Mutational analysis of a minibinder against a Burkholderiales gamma-glutamylcyclotransferase

Target, gamma-glutamylcyclotransferase: MNTPLFESFAARTPPVTHVFVYGTLRRGDDNDITRLLPAPRLVGHAHVAGTLHHLGAYPGIVLDGPGRVLGEVYAITPALEATLDEIECLYPERTDEYFKRAIDIDVQLPGGSIERVRCICYEYNRAWVGEAPVIASGDWVRDRHPDR

Starting binder, 93 residues: GSPRGLLKVARAPRALEVLTGNEKAEELHYMIAEDEDFSDIVEFLVEVIEELRGMNLSEEAEKALRFMIKTAVKVAEDEGYEEEAEILRGYLN

Predicted structure:
Amino acid sequence: MNTPLFESFAARTPPVTHVFVYGTLRRGDDNDITRLLPAPRLVGHAHVAGTLHHLGAYPGIVLDGPGRVLGEVYAITPALEATLDEIECLYPERTDEYFKRAIDIDVQLPGGSIERVRCICYEYNRAWVGEAPVIASGDWVRDRHPDR
Amino acid sequence: GSPRGLLKVARAPRALEVLTGNEKAEELHYMIAEDEDFSDIVEFLVEVIEELRGMNLSEEAEKALRFMIKTAVKVAEDEGYEEEAEILRGYLN
């Protein structure tokens, strides 16, 4: 523990990133983010402007479309971010199915206040949407099974 | 529901559909999405592998195909489908 004071300040807080999750990473779904390590911290809930498509085994958001998509916002470490990139097939076996976006989201905190947070969002490639049905509610966890 | 490994398998068939235009890859994705019996999924996956082997695949499509097979083997092993795992391992050399 003989790090110079300036270096100690710079090194003692790892970077923190936020992610908006709206699909299989949501609490209670198959890739539930709260079961991943290093553990994320729930920040709150949000609705994001966009269209939520049912892609069979998983959903995809197309941002800025008509509709609102329900999701959860988590604070995550760089290590967890790398795991999410792997789950979304951005690394190491990349496809162009999802794009990693940074978006500003109004997050509803547990106390009821609203905070604007810059979040990672894994947006679906709109060229791949095809005839995929729209989930009108914007809520994957609630409505993922009615299409069966 | 669908286990985490199956979700990754579902993405590989969709990538192959987009990269190659192969209609069987599209159908395979649908079978996984509908949570069809894993033995039936593997049987159809073998058909997809055989059809794609007859095509002149891009390097990217070849990587996606290999990823699909490796992931399906892992799912089969993790879920106790040893016969299916053995079949699929045969395609990895």
């Amino acid at each position: 523990m003989n790090t110079p004071l300036f270096e100690s300040f710079a090194a003692r807080t790892p970077p923190v990133t936020h992610v908006f999750v709206y699909g299989t990473l949501r609490r209670g779904d198959d890739n539930d983010i709260t079961r991943l390590l290093p553990a994320p911290r729930l920040v709150g809930h949000a609705h994001v402007a966009g269209t939520l498509h049912h892609l069979g085994a998983y959903p995809g958001i197309v941002l800025d479309g008509p509709g609102r998509v329900l999701g959860e916002v988590y604070a995550i470490t760089p290590a967890l971010e790398a795991t999410l990139d792997e789950i979304e097939c951005l690394y190491p076996e990349r496809t162009d199915e999802y794009f990693k976006r940074a978006i500003d989201i109004d997050v509803q905190l547990p106390g009821g206040s609203i905070e604007r947070v810059r979040c990672i969002c894994y947006e679906y490639n709109r060229a791949w949407v095809g005839e995929a049905p729209v989930i009108a509610s914007g809520d994957w966890v609630r409505d993922r099974h009615p299409d069966r | 529901g669908s286990p985490r490994g199956l979700l990754k398998v579902a993405r590989a068939p969709r990538a192959l559909e987009v990269l190659t235009g192969n209609e069987k890859a599209e159908e395979l994705h649908y079978m996984i999405a509908e949570d069809e019996d894993f033995s039936d999924i593997v049987e159809f996956l073998v058909e997809v592998i055989e059809e794609l082997r007859g095509m002149n695949l891009s390097e990217e499509a070849e990587k996606a195909l290999r990823f699909m097979i490796k992931t399906a083997v892992k799912v089969a092993e993790d879920e106790g489908y040893e016969e299916e795992a053995e079949i699929l391992r045969g395609y990895l050399n």

The site consists largely of target loops. In the starting design, binder helix 1 runs from target T24, N31 and I87, past Y58 and E88, to Y124 and W128. Helix 2 rests on the target's L55–Y58 loop, and helix 4 reaches target E93. All structures and changes in binding described here are predicted, not measured. Mutations always refer to the binder, and each variant is built on and compared with the current lead, the best design up to that point.

The E17→Y + V18→P variant is predicted to underperform the starting design in binding. In helix 1, E17 has no stable target contact, while V18 lies against target W128. The variant cannot be placed reliably on the target. Proline may distort the helix, although the two mutations are not separated.

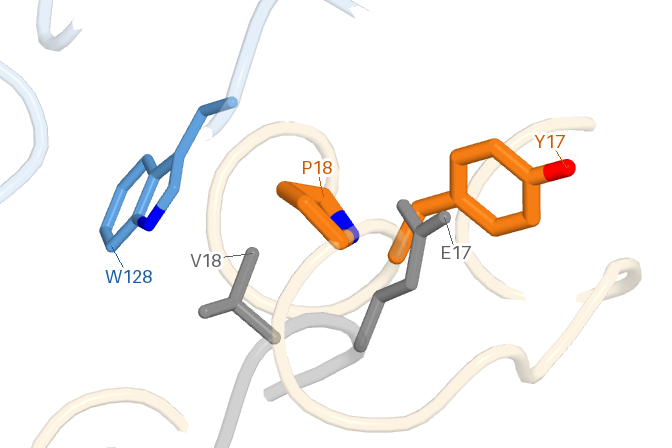
V18→P and E17→Y near target W128, with old side chains in gray, new ones in orange and target residues in blue. In every panel, a dashed line is a polar contact in that particular model; a bond that most other predictions lack is treated as absent in the text.

For G1→M + K8→M, the computed effect on binding is favorable. Binder position 1 makes no lasting contact either way, and M8 gives up the salt bridge from K8 to target E86. Elsewhere, binder P3 now meets target D30 and binder L7 meets target Y58, so a small shift of helix 1 may contribute. Both mutations are carried forward.

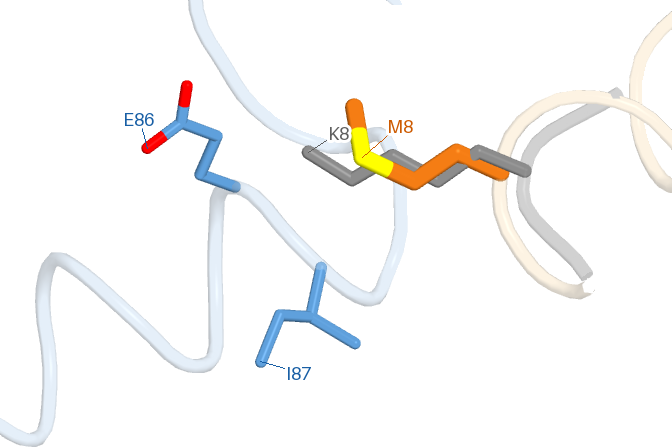
K8→M with target E86 and I87.

P13→S is expected to make the binder far superior to the current lead. Neither residue has a steady target contact, but binder H29 gains a hydrogen bond to the target A57 backbone, while binder R14, F67 and K70 lose contacts with target V129, T95 and E93, respectively. These exchanges do not readily explain so large a gain. Removing a proline plausibly lets helix 1 form more regularly. S13 is retained.

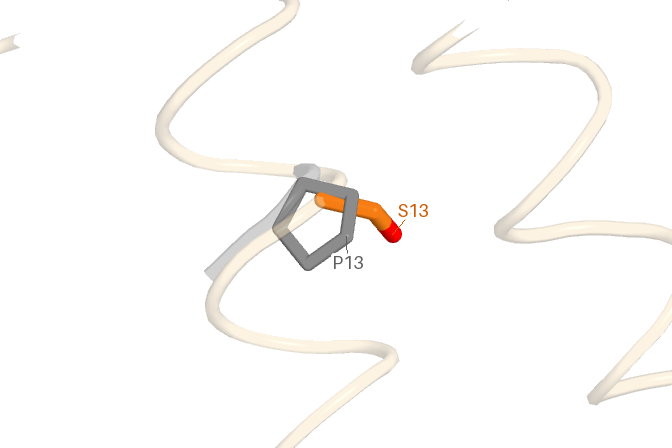
P13→S, with no target residue near enough to be drawn.

As modelled, the R11→F + R14→Y variant may well bind far less tightly than the current lead. In the lead, binder R11 forms a salt bridge with target E88 and hydrogen bonds to the target backbone at I87 and E88. Binder R14 hydrogen bonds to target Y124 and the W128 backbone. The variant has no dependable pose, perhaps because aromatic rings cannot reproduce this polar network.

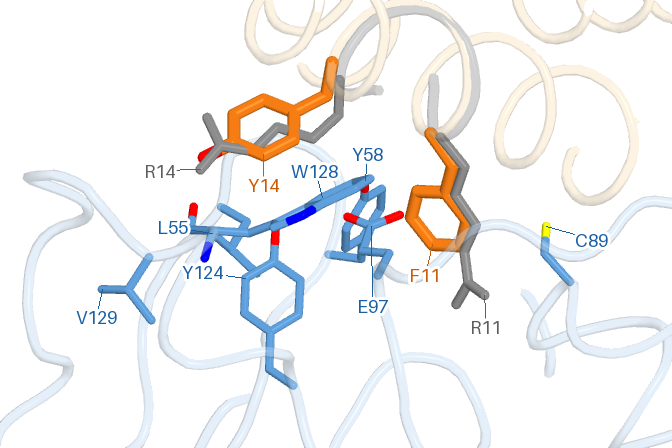
R11→F and R14→Y, laid onto the earlier design's pose, with target Y58, E97, Y124 and W128.

According to the model, R11→E probably lowers affinity sharply. No reliable complex emerges, but the mutation replaces the positive partner of target E88 with a shorter, negative side chain that cannot donate the same hydrogen bonds. This single mutation points to R11 as important in its own right.

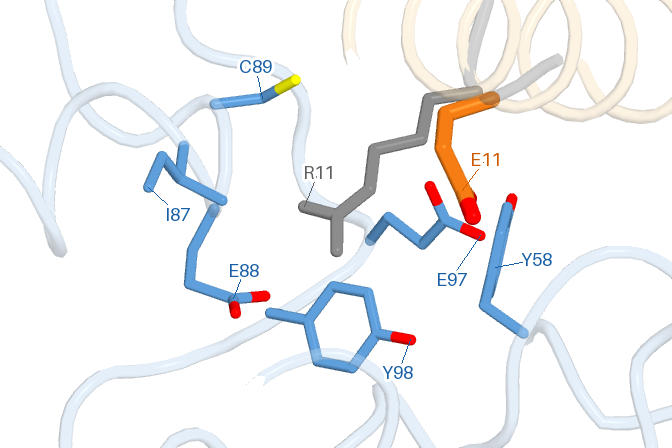
R11→E, laid onto the earlier design's pose, with target Y58, I87, E88 and E97.

Predicted binding of the A10→V + V18→A variant falls far short of the current lead's. Binder A10 only grazes target A57 and Y58, whereas binder V18 rests on target W128. The variant's placement is uncertain. Crowding at position 10, reduced hydrophobic contact at 18, or both could be responsible.

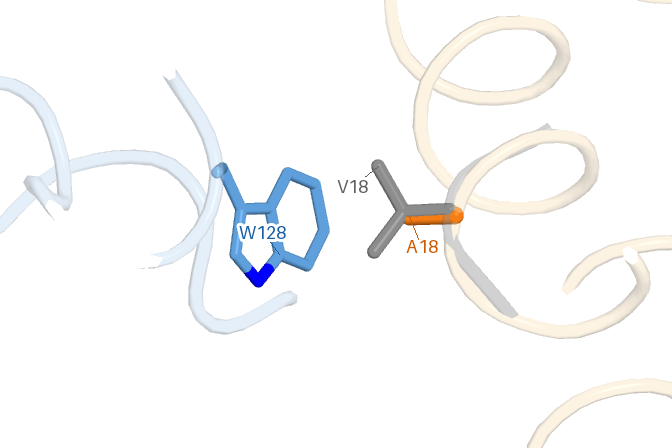
V18→A, laid onto the earlier design's pose, with target W128.

For H29→S, the predicted effect is unfavorable. This helix 2 serine keeps the hydrogen bonds to the target L55 and A57 backbone but loses the histidine's packing against target G56, A57 and Y58. Binder R11 also loses its salt bridge to target E88, and new contacts from binder R14 and Y30 apparently do not compensate. The ring seems to contribute more than hydrogen bonding.

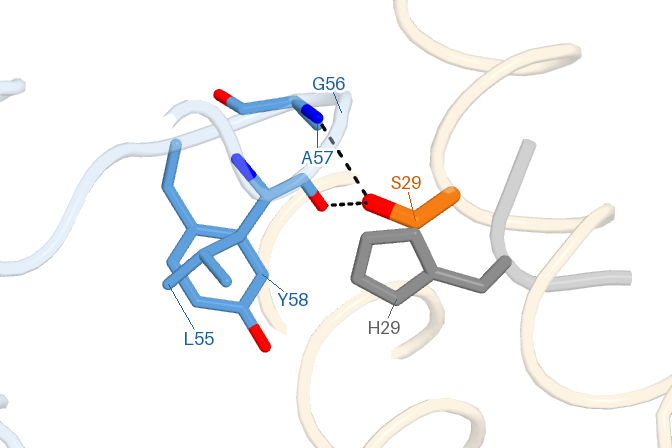
H29→S with target L55, G56, A57 and Y58.

In modelled binding, A10→L + R14→H presumably leaves the binder far inferior to the current lead. L10 gains contact with target A57, but H14 merely brushes target Y124 and W128, without the arginine's hydrogen bonds. Binder H29 also loses its hydrogen bonds to the target loop. Histidine may be too short, or leucine may displace the loop.

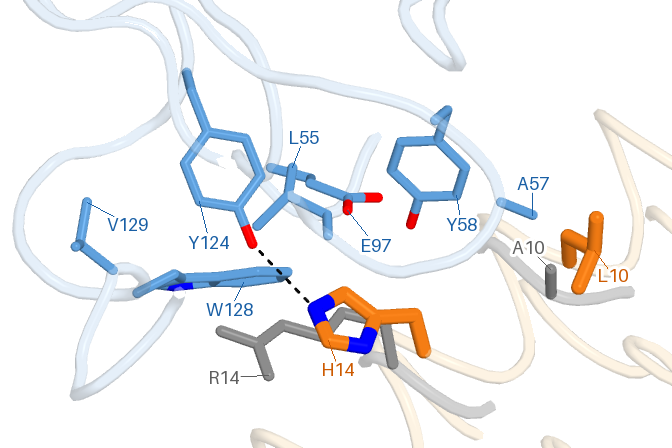
R14→H and A10→L with target A57, Y58, Y124 and W128.

The L7→K + H29→F variant is predicted to bind much less tightly than the current lead, and its position on the target is unresolved. Lysine brings a charge to where L7 lay against target T24 and A57. Phenylalanine keeps a ring at binder position 29 but cannot make the histidine's hydrogen bonds. Either could explain the decline.

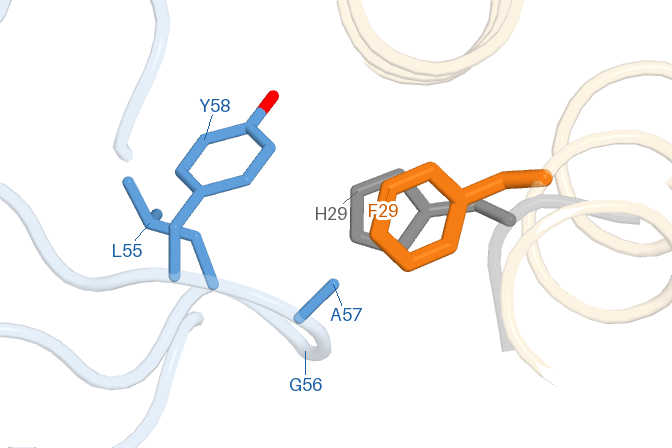
H29→F with target L55, G56, A57 and Y58.

In the model, P3→K + H29→A probably reduces affinity greatly. K3, like the proline, only skims target D30, whereas A29 keeps none of the histidine's contacts with the target loop. The salt bridge between binder R11 and target E88 also disappears. Position 29 is the likelier cause, though it is not isolated here.

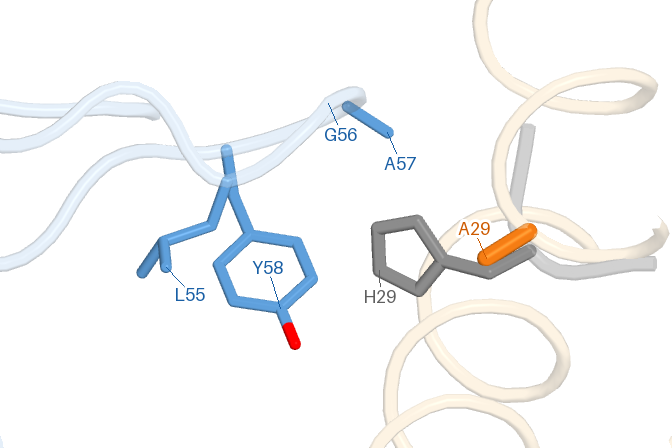
H29→A with target L55, G56, A57 and Y58.

The R4→W + A33→W variant underperforms the current lead in computed binding. W4 keeps contact with target I87 and adds target L25, N31 and L36. In helix 2, W33 extends beyond target G56 and A57 to target H54, W140, R144 and H145. The broader contacts do not explain the result, and they show that added bulk need not improve a design.

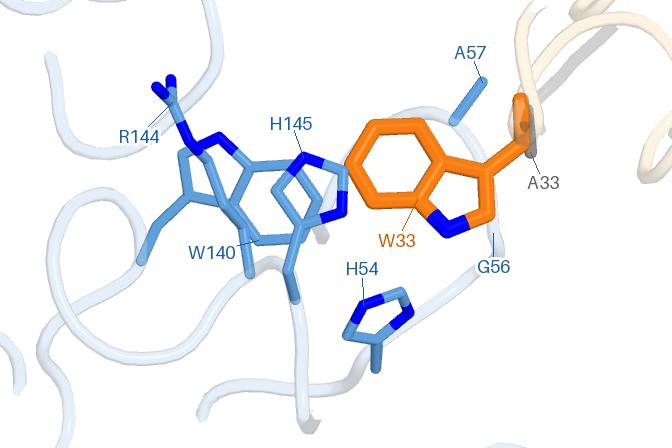
A33→W with target H54, G56, A57, W140, R144 and H145.

For P3→S + L19→F, the modelled effect is favorable. S3 loses a marginal contact with target D30, while F19 in helix 1 reaches target W128, which leucine did not steadily touch. Binder R4 gains a hydrogen bond to target N31, and the salt bridge of binder R11 moves from target E88 to E97. Aromatic packing is a plausible source of the gain, but neither mutation is tested alone. Both are carried forward.

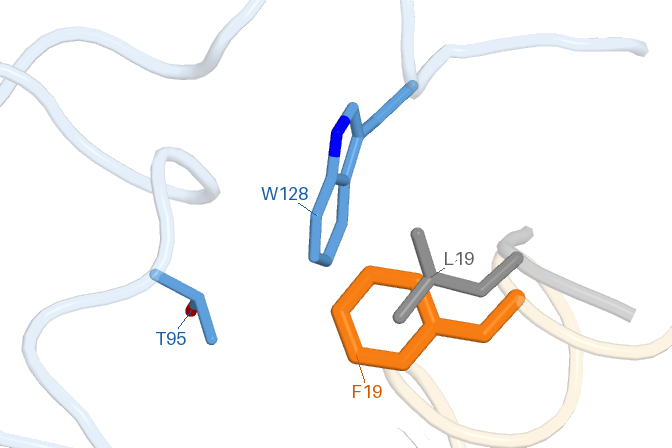
L19→F with target T95 and W128.

R11→I + A33→Y is expected to make the binder far inferior to the current lead, and no trustworthy pose is obtained. Isoleucine cannot supply the arginine's hydrogen bonds or its salt bridge to target E97. Tyrosine may also be too large where A33 fits against target G56 and A57.

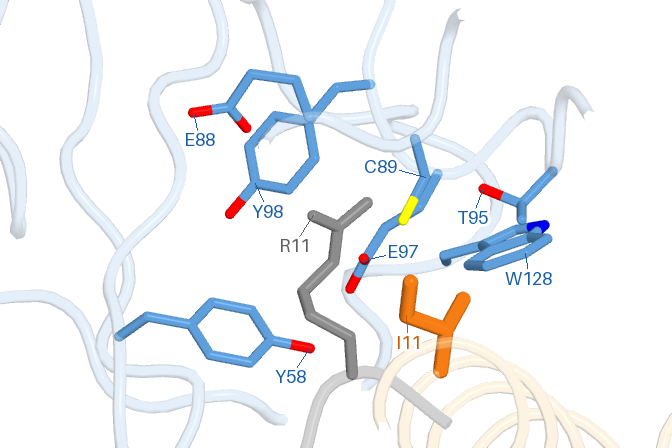
R11→I with target Y58, E88, E97 and Y98.

By prediction, the R11→E + V18→K variant may well bind much more weakly than the current lead. E11 still lies against target Y58 and Y98, but its negative charge sits close to target E88 and E97. K18 keeps contact with target W128 and adds a hydrogen bond to its backbone, while binder R14 loses its hydrogen bonds to target Y124 and W128. Charge repulsion would be consistent with the result for R11→E alone.

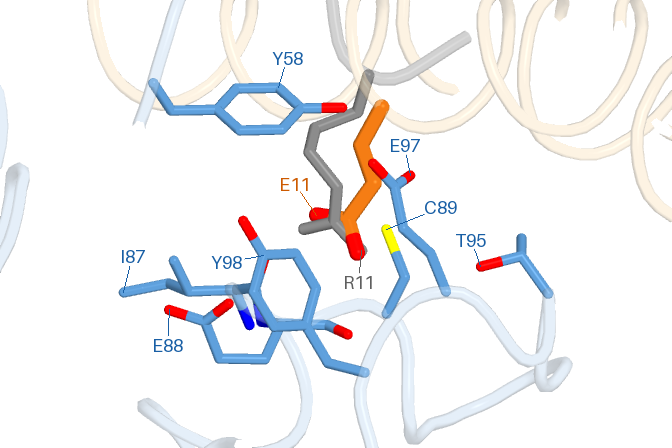
R11→E with target Y58, E88, E97 and Y98.

Per the model, R4→Q + H29→Y probably lowers affinity by a wide margin. In the lead, binder R4 hydrogen bonds to target N31 and rests on target I87, while binder H29 holds the target's L55–Y58 loop. The variant cannot be positioned with confidence, so a poor fit of the larger tyrosine is only one possibility.

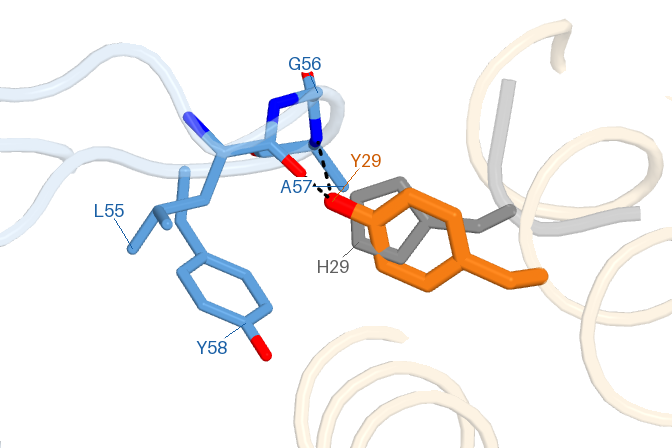
H29→Y with target L55, G56, A57 and Y58.

Computed binding of the S2→Y + H29→M variant lags far behind the current lead's. Y2, in the binder's N-terminal loop, makes only glancing contact with target D30 and A57. M29 touches target L55 and G56 but lacks the histidine's hydrogen bonds, which may account for part of the loss. Binder R4 also loses its hydrogen bond to target N31.

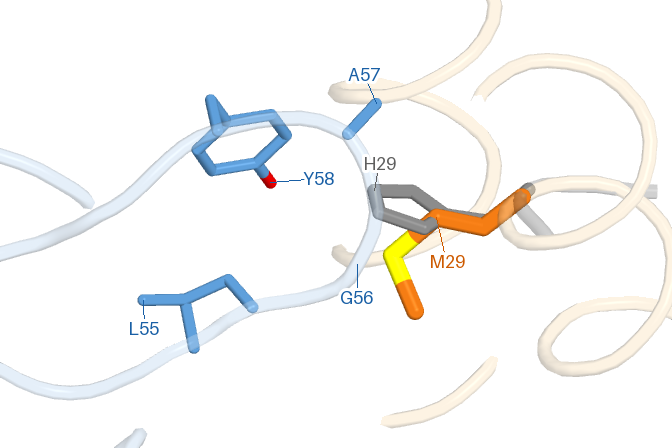
H29→M with target L55, G56, A57 and Y58.

The best design overall carries G1→M + P3→S + K8→M + P13→S + L19→F. It has a confidently modelled interface and is predicted to bind far better than the starting design.

Final binder: MSSRGLLMVARASRALEVFTGNEKAEELHYMIAEDEDFSDIVEFLVEVIEELRGMNLSEEAEKALRFMIKTAVKVAEDEGYEEEAEILRGYLN

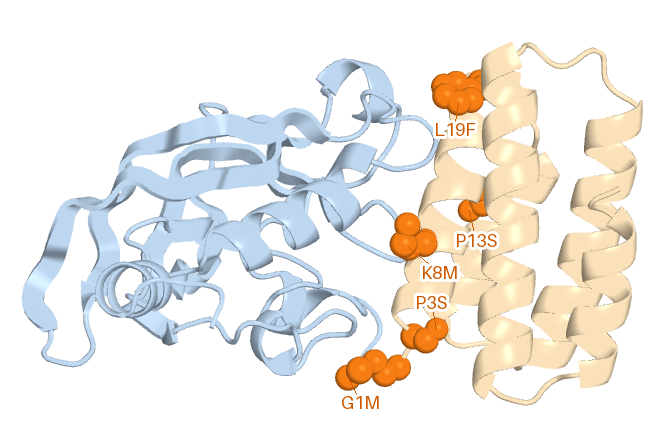
The final complex, with the target in pale blue, the binder in pale orange and side chains that differ from the start as orange spheres.

The predictions favor a binder anchored by R11, R14 and H29. Position 11 calls for a long, positive hydrogen-bond donor beside target E88 and E97. Arginine also appears suited to position 14, where it reaches target Y124 and the W128 backbone, although it is only replaced alongside other mutations. At position 29, histidine combines packing with hydrogen bonds to the backbone of the target's L55–Y58 loop, and every variant lacking it fares worse.

Around these anchors, the favored binder has hydrophobic A15, V18 and F19 against target W128, R4 and L7 near target N31, and a small A33 against target G56 and A57. Binder K63, A64 and F67 add contacts with target Y91 and E93, but are not probed by mutation. Serine in place of proline at binder position 13 gives the largest predicted gain without itself holding the target. The predictions disfavor proline within helix 1, negative or nonpolar side chains at position 11, and bulky aromatic additions at positions 4 and 33 in the combinations tried.